# Designing an antibody Fv against a DUF4242 protein

The target is a DUF4242 domain-containing protein from Pseudomonadota: MPTLYYVQGFRAKGRKLEPDVPQAKKTAEAAIAAAERIALTRAGVWAYSADVDVEADTYDEPKVLFSAGTLPEGLLG

The starting Fv has a heavy chain (HC) and a light chain (LC), each numbered sequentially: VH: QVQLVQSGAEVKKPGASVKVSCKAFGYNILDYNLHWVRQAPGQGLEWVGWIYPKFGSANYAQKFQGRVTMTRDTSISTAYMELSRLRSDDTAVYYCARVHGFFTIFRIWGQGTMVTVSS VL: DIQMTQSPSSVSASVGDRVTIACRASESIDNFLNWYQQRPGKAPQLLIYAANKLLSGVPSRFSGSGSGTDFTLTINSLQPEDFATYYCQQFIDYPGTFGGGTKLEIK

Here is the predicted structure of the unmutated complex.
Amino acid sequence: MPTLYYVQGFRAKGRKLEPDVPQAKKTAEAAIAAAERIALTRAGVWAYSADVDVEADTYDEPKVLFSAGTLPEGLLG
Amino acid sequence: QVQLVQSGAEVKKPGASVKVSCKAFGYNILDYNLHWVRQAPGQGLEWVGWIYPKFGSANYAQKFQGRVTMTRDTSISTAYMELSRLRSDDTAVYYCARVHGFFTIFRIWGQGTMVTVSS
Amino acid sequence: DIQMTQSPSSVSASVGDRVTIACRASESIDNFLNWYQQRPGKAPQLLIYAANKLLSGVPSRFSGSGSGTDFTLTINSLQPEDFATYYCQQFIDYPGTFGGGTKLEIK
């Protein structure tokens, strides 16, 4: 089952947050490092891992590896 | 059972707009992202864009920027793709496909909607 | 964007033949490569994910191989229902991009 690590920033647009397209990373360490860099230029950021069950077309809740700044309500749980 | 059911075929004149619907069954549309992919007759697959139904925000391929809008109505579990200023080279079958998270592994597709643009 | 190049663009073969289809990525995509089958008039269907993992219900005559930039879909003992177009697609980076397709015609 593939495991990917993602980092995603959020840009402020008025009172709303606009999500960036997530970037895939090969390791948790790379995702966290990218999140730390992105945090410098974004309203919020998170890094997470995800396992995809392609057969069932489902996934477990993302495992949060790092977060900073302002994130959309409900994103982290 | 999970499925995506799209609206019926459309015939449009150049300059018009078309709005294709994609109704989700068997799952909560807020839990999956939705992509739109089109295919001109006899041609390959071309990505148009995607929507985050949870946030209501979308991202589009550069060639469609300014002409395409992707929205959803969560109360009826339906996503929409609207393409404006149609021209003959927009003639294609338009598919919706759901994506688990951000992995673009297209397991579940709609049946497709033929859009024909002719004078 | 990551460019995906498929070859050949079409191939004619007989029932029972072994057919291979190639897909090349413009940069390394590790094993983040899917294969789809599209029968005439139908939506594409996932066959293989992560380069070599067969989706449940896909006949064992289908197999995938490769990593990095060079990938292959192989059909052993071709059957009449395998007449379709095949697409590779990377899923490591956004936007996920498709190859140009390979049309498999039965002689």

All structures and binding effects here are computed predictions, not experimental measurements.

## CDR-H3 and the light-chain loops

Consider HC Phe103→Thr/LC Asp30→Ser, which improves predicted binding. The starting Fv cannot be placed reliably on the target, so there are no old contacts to compare. HC Thr103, in CDR-H3, rests on target strand residues Leu4 and Tyr6, while LC Ser30, in CDR-L1, grazes target Lys26. Neither change can take sole credit, and both enter the running best.

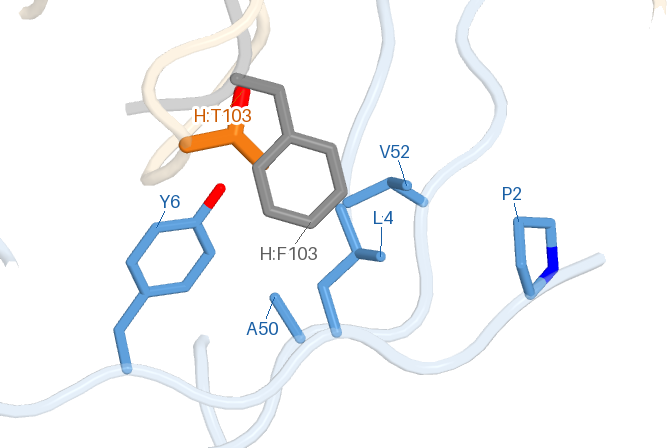
HC Phe103→Thr, with the old side chain gray, the new one orange, and target residues including Leu4 and Tyr6 blue. The close-ups each come from a single predicted structure, whose polar contacts are dashed; the description keeps to bonds found in a majority of the models.

The HC Thr103→Phe/LC Asp93→Leu variant is set against the running best, and its modelled binding is indistinguishable. The restored ring adds target Tyr5 to its neighbours, while LC Leu93, in CDR-L3, touches target Gln23 without the aspartate's hydrogen bond. Elsewhere, new hydrogen bonds to target Asp57 and Tyr6 may offset lost packing on target Pro19 and Val21. Neither change is kept.

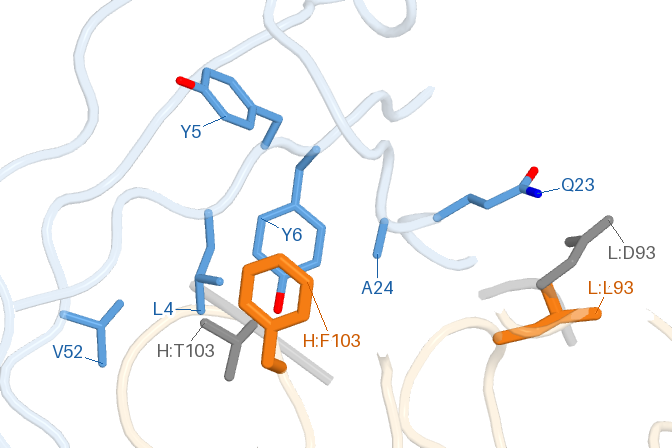
HC Thr103→Phe/LC Asp93→Leu beside target Leu4, Tyr5, Tyr6 and Gln23.

LC Phe32→Leu/LC Ile92→Leu is predicted to make a tighter binder than the running best. In CDR-L1, the ring spans target Ala24, Lys25 and Lys26, whereas the smaller leucine meets only Ala24. In CDR-L3, LC Leu92 moves onto target Lys26, giving up a backbone hydrogen bond with target Ala24. These contacts do not readily explain the gain. Both changes carry forward.

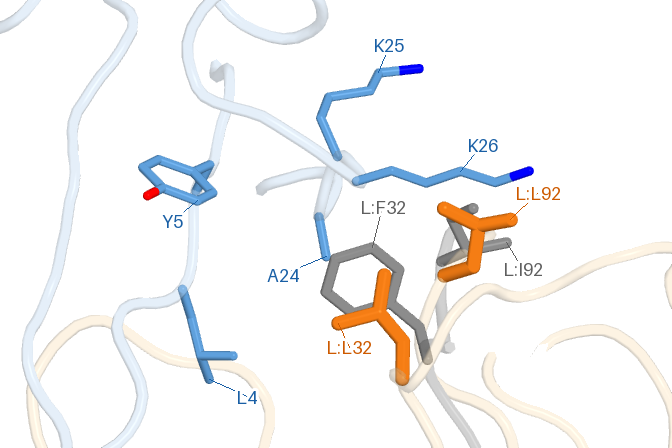
LC Phe32→Leu/LC Ile92→Leu beside target Ala24, Lys25 and Lys26.

Consider HC His100→Ser/HC Phe102→Leu in CDR-H3, which worsens predicted binding. The histidine hydrogen-bonds to target Asp57 and the backbone of Thr58, while the short serine only lies against target Val54. HC Leu102 keeps its backbone hydrogen bond to target Tyr48 but loses the ring's contact with target Trp46. Either loss could be responsible, and the pair is dropped.

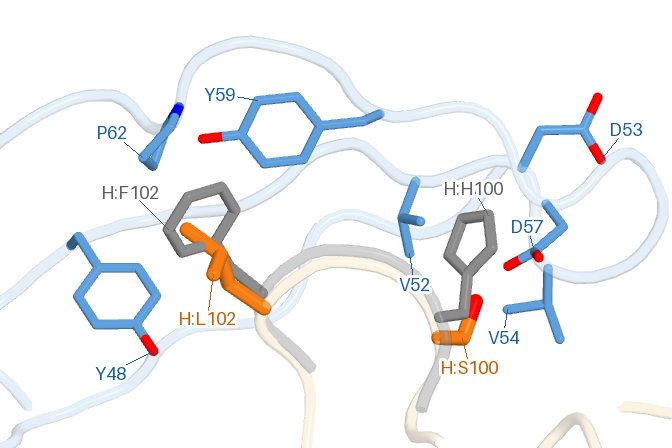
HC His100→Ser/HC Phe102→Leu among target Tyr48, Val54, Asp57, Tyr59 and Pro62.

Set against the running best, the LC Lys53→Asn variant shows superior computed binding. Both side chains at this CDR-L2 position touch target Pro2, and nearby LC Leu55 regains a contact with target Glu55. A shorter, neutral residue may sit more comfortably near the target's positively charged amino terminus. The asparagine is kept.

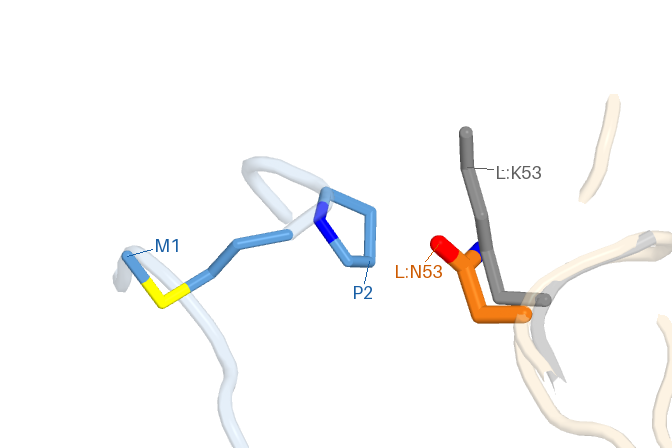
LC Lys53→Asn next to target Met1 and Pro2.

## Around the target's C-terminal tail and strands

HC Gly101→Arg/HC Arg107→Ser is expected to tighten binding relative to the running best. The glycine only brushes target Tyr59, but HC Arg101 reaches from CDR-H3 to the target's tail and hydrogen-bonds to the backbone of Leu75 and Gly77. HC Ser107 largely withdraws from target Val54, and HC Arg98 loses its salt bridge with target Asp57. The tail bonds may outweigh these losses, though neither change is tested alone. Both join the running best.

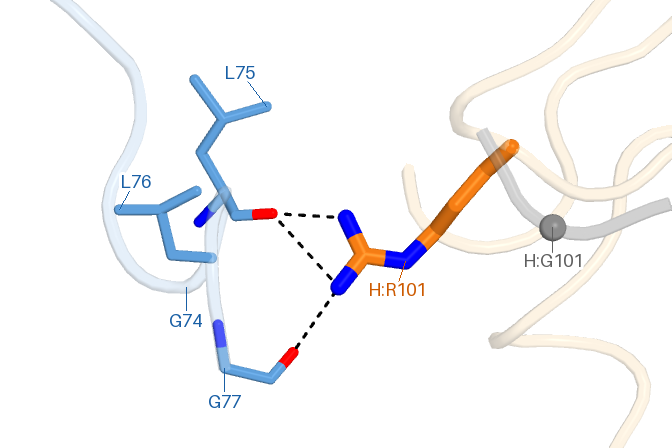
HC Gly101→Arg near target Leu75 and Gly77, with the old binder superimposed on the new pose.

Consider HC Phe55→Tyr/HC Arg101→Lys, which tends to leave predicted binding alone. In CDR-H2, either ring covers target Pro19 and Pro72. The lysine loses the arginine's hydrogen bonds and merely skims the target's tail, suggesting that those bonds are dispensable, at least while a positive charge remains. The running best stands.

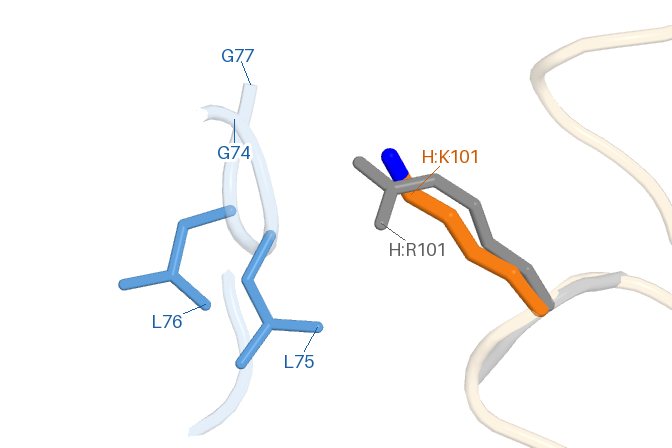
HC Arg101→Lys alongside target Gly74, Leu75, Leu76 and Gly77.

The HC Phe102→Ser/LC Tyr49→Thr variant is compared with the running best, and its modelled binding is far inferior. The serine keeps the backbone bond to target Tyr48 but leaves target Trp46 and Pro62. Framework residue LC Tyr49 lies against target Pro2, Val52 and Val54 and hydrogen-bonds to the Val52 backbone, whereas threonine scarcely reaches this patch. HC Arg101 also loses its tail bonds. Removing rings from two hydrophobic patches plausibly explains the large cost, and the design is discarded.

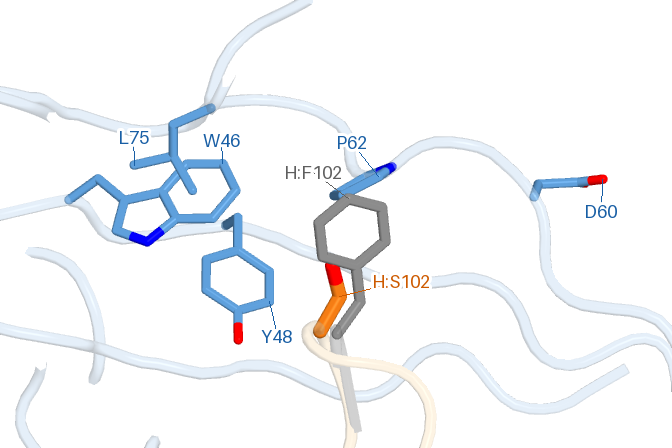
HC Phe102→Ser facing target Trp46, Tyr48 and Pro62.

HC Phe55→Tyr alone is predicted to make the binder neither tighter nor looser. The tyrosine stays on target Pro72 but leaves target Pro19, which HC Trp50 picks up while losing target Pro22. The added hydroxyl finds no hydrogen-bond partner on the target, and phenylalanine stays.

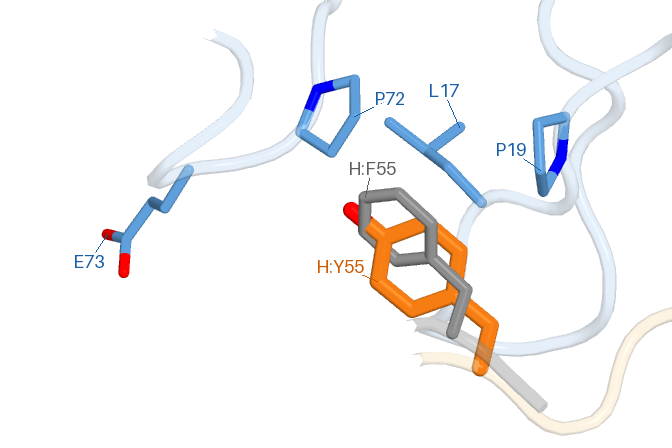
HC Phe55→Tyr near target Pro19 and Pro72.

Consider HC Ile29→Phe/HC Phe102→Tyr, which leaves computed binding about level. Neither residue at HC position 29, in CDR-H1, makes lasting target contact. HC Tyr102 preserves the packing on target Trp46 and Pro62, adds Tyr48 and Tyr59, and hydrogen-bonds to the target backbone at Leu75 and Gly77. HC Arg101 loses its own bond to target Leu75, so the new bonds may partly replace an old one. Neither change is adopted.

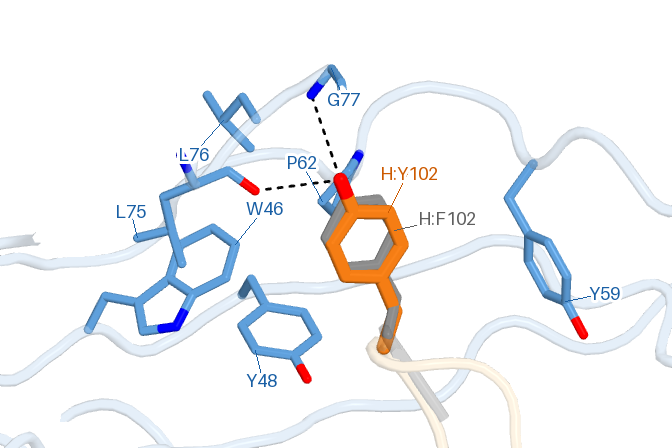
HC Phe102→Tyr among target Trp46, Tyr48, Pro62, Leu75 and Gly77.

The HC Tyr52→Ile/HC Phe55→Tyr variant proves indistinguishable from the running best in predicted binding. HC Ile52 meets target Pro19 as the old ring does, suggesting that an aliphatic surface serves at this CDR-H2 position. HC Tyr55 keeps target Pro19 but loses Pro72. The pair is set aside.

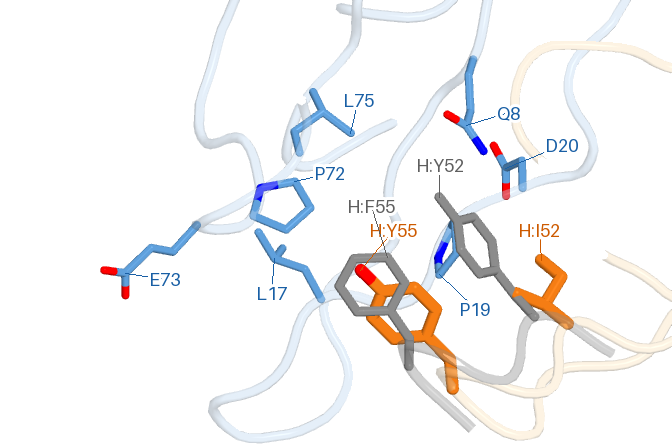
HC Tyr52→Ile/HC Phe55→Tyr around target Pro19 and Pro72.

HC Tyr52→Ile/HC Thr103→Asn is expected to bind neither more tightly nor more loosely than the running best. Isoleucine again preserves the contact with target Pro19. The asparagine retains the threonine's contact with target Val52 and adds target Tyr6, without evident benefit. The running best is unchanged.

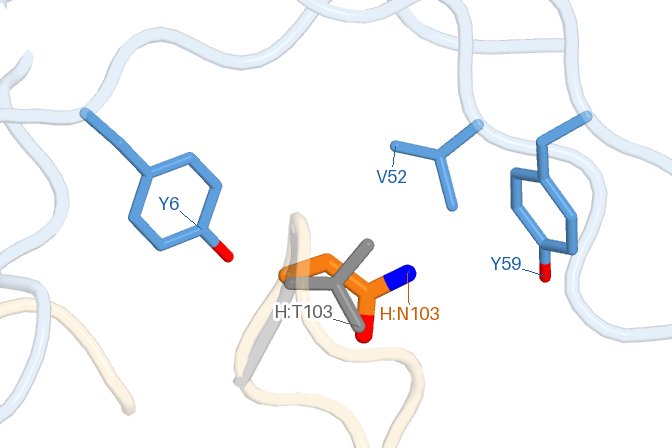
HC Thr103→Asn beside target Tyr6, Val52 and Tyr59.

## The light-chain face

Consider LC Leu32→Ile/LC Phe91→Gly, which greatly worsens predicted binding. Isoleucine touches target Ala24 just as leucine does. In CDR-L3, however, LC Phe91 presses against target Leu4 and Ala24, and glycine hardly reaches Ala24. Losing the ring probably leaves a gap and loosens the loop, although the isoleucine may contribute. A new backbone bond between LC Leu92 and target Ala24 does not compensate, and both changes are rejected.

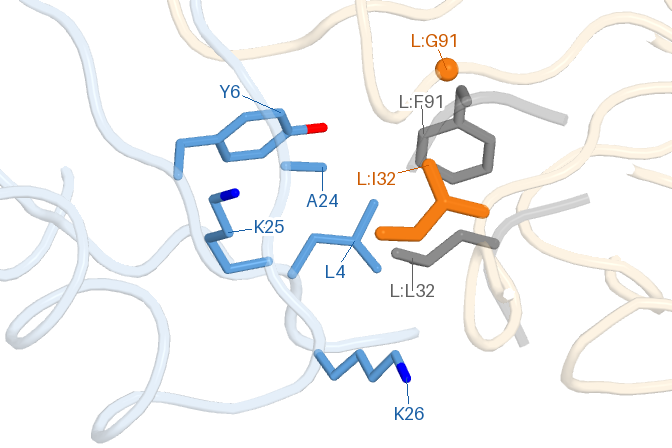
LC Leu32→Ile/LC Phe91→Gly near target Leu4 and Ala24.

The LC Ser30→Asp/LC Tyr49→Leu variant is set against the running best, and its computed binding is inferior. Like serine, the aspartate rests on target Lys26, forming no salt bridge despite the opposite charges. The leucine keeps target Pro2 and Val52 but loses Val54 and the hydrogen bond to the Val52 backbone. Hydrophobicity alone may be insufficient here. Neither change is retained.

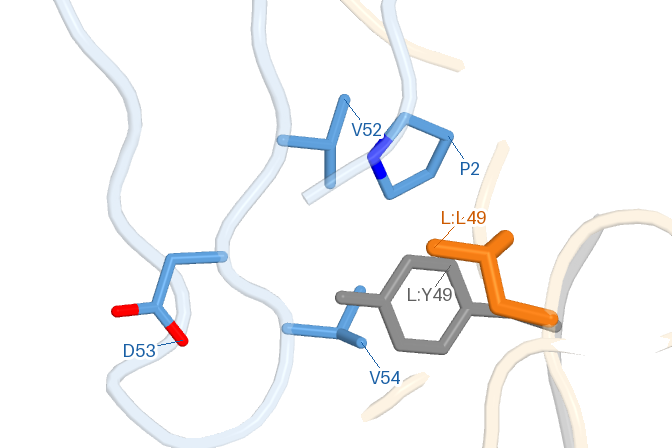
LC Tyr49→Leu facing target Pro2, Val52 and Val54.

LC Tyr49→Trp/LC Leu92→Phe is predicted to make a far looser binder than the running best. The tryptophan touches target Pro2 and Val54 but loses both packing and hydrogen bonding at Val52. LC position 92 shifts from target Lys25 and Lys26 to Ala24. CDR-H2 also loses contacts with target Pro19, Val21 and Pro22, so the added bulk may disturb how the whole Fv sits. The design is dropped.

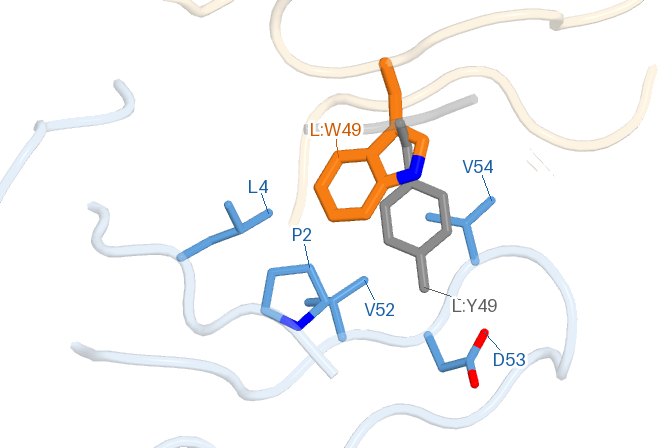
LC Tyr49→Trp beside target Pro2, Leu4, Val52 and Val54.

## The whole interface

The overall best design combines HC Gly101→Arg/Phe103→Thr/Arg107→Ser with LC Asp30→Ser/Phe32→Leu/Lys53→Asn/Ile92→Leu. Its interface is confidently modelled, and its predicted binding is far better than that of the starting Fv.

Its sequence is: VH: QVQLVQSGAEVKKPGASVKVSCKAFGYNILDYNLHWVRQAPGQGLEWVGWIYPKFGSANYAQKFQGRVTMTRDTSISTAYMELSRLRSDDTAVYYCARVHRFTTIFSIWGQGTMVTVSS VL: DIQMTQSPSSVSASVGDRVTIACRASESISNLLNWYQQRPGKAPQLLIYAANNLLSGVPSRFSGSGSGTDFTLTINSLQPEDFATYYCQQFLDYPGTFGGGTKLEIK

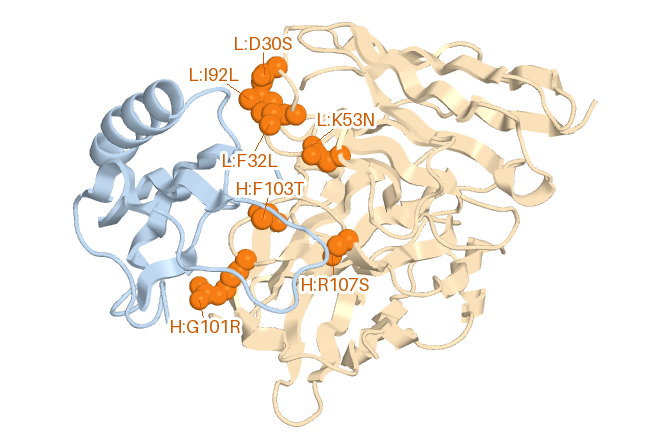
The final complex, with the target pale blue, the binder pale orange and side chains that differ from the start as orange spheres.

The predictions favor three aromatic anchors, each inferred from paired changes. These are phenylalanine or tyrosine at HC position 102 against target Trp46 and Pro62, phenylalanine at LC position 91 against target Leu4 and Ala24, and tyrosine at LC position 49, the only residue tried there that hydrogen-bonds to the target's Val52 backbone.

Around them, the predictions favor asparagine over lysine at LC position 53 and, less certainly, histidine at HC position 100, a long positive side chain at HC position 101 near the target's tail, and leucines at LC positions 32 and 92. HC positions 52, 55 and 103 appear more tolerant. They argue against shrinking the anchors, or enlarging LC positions 49 and 92 together.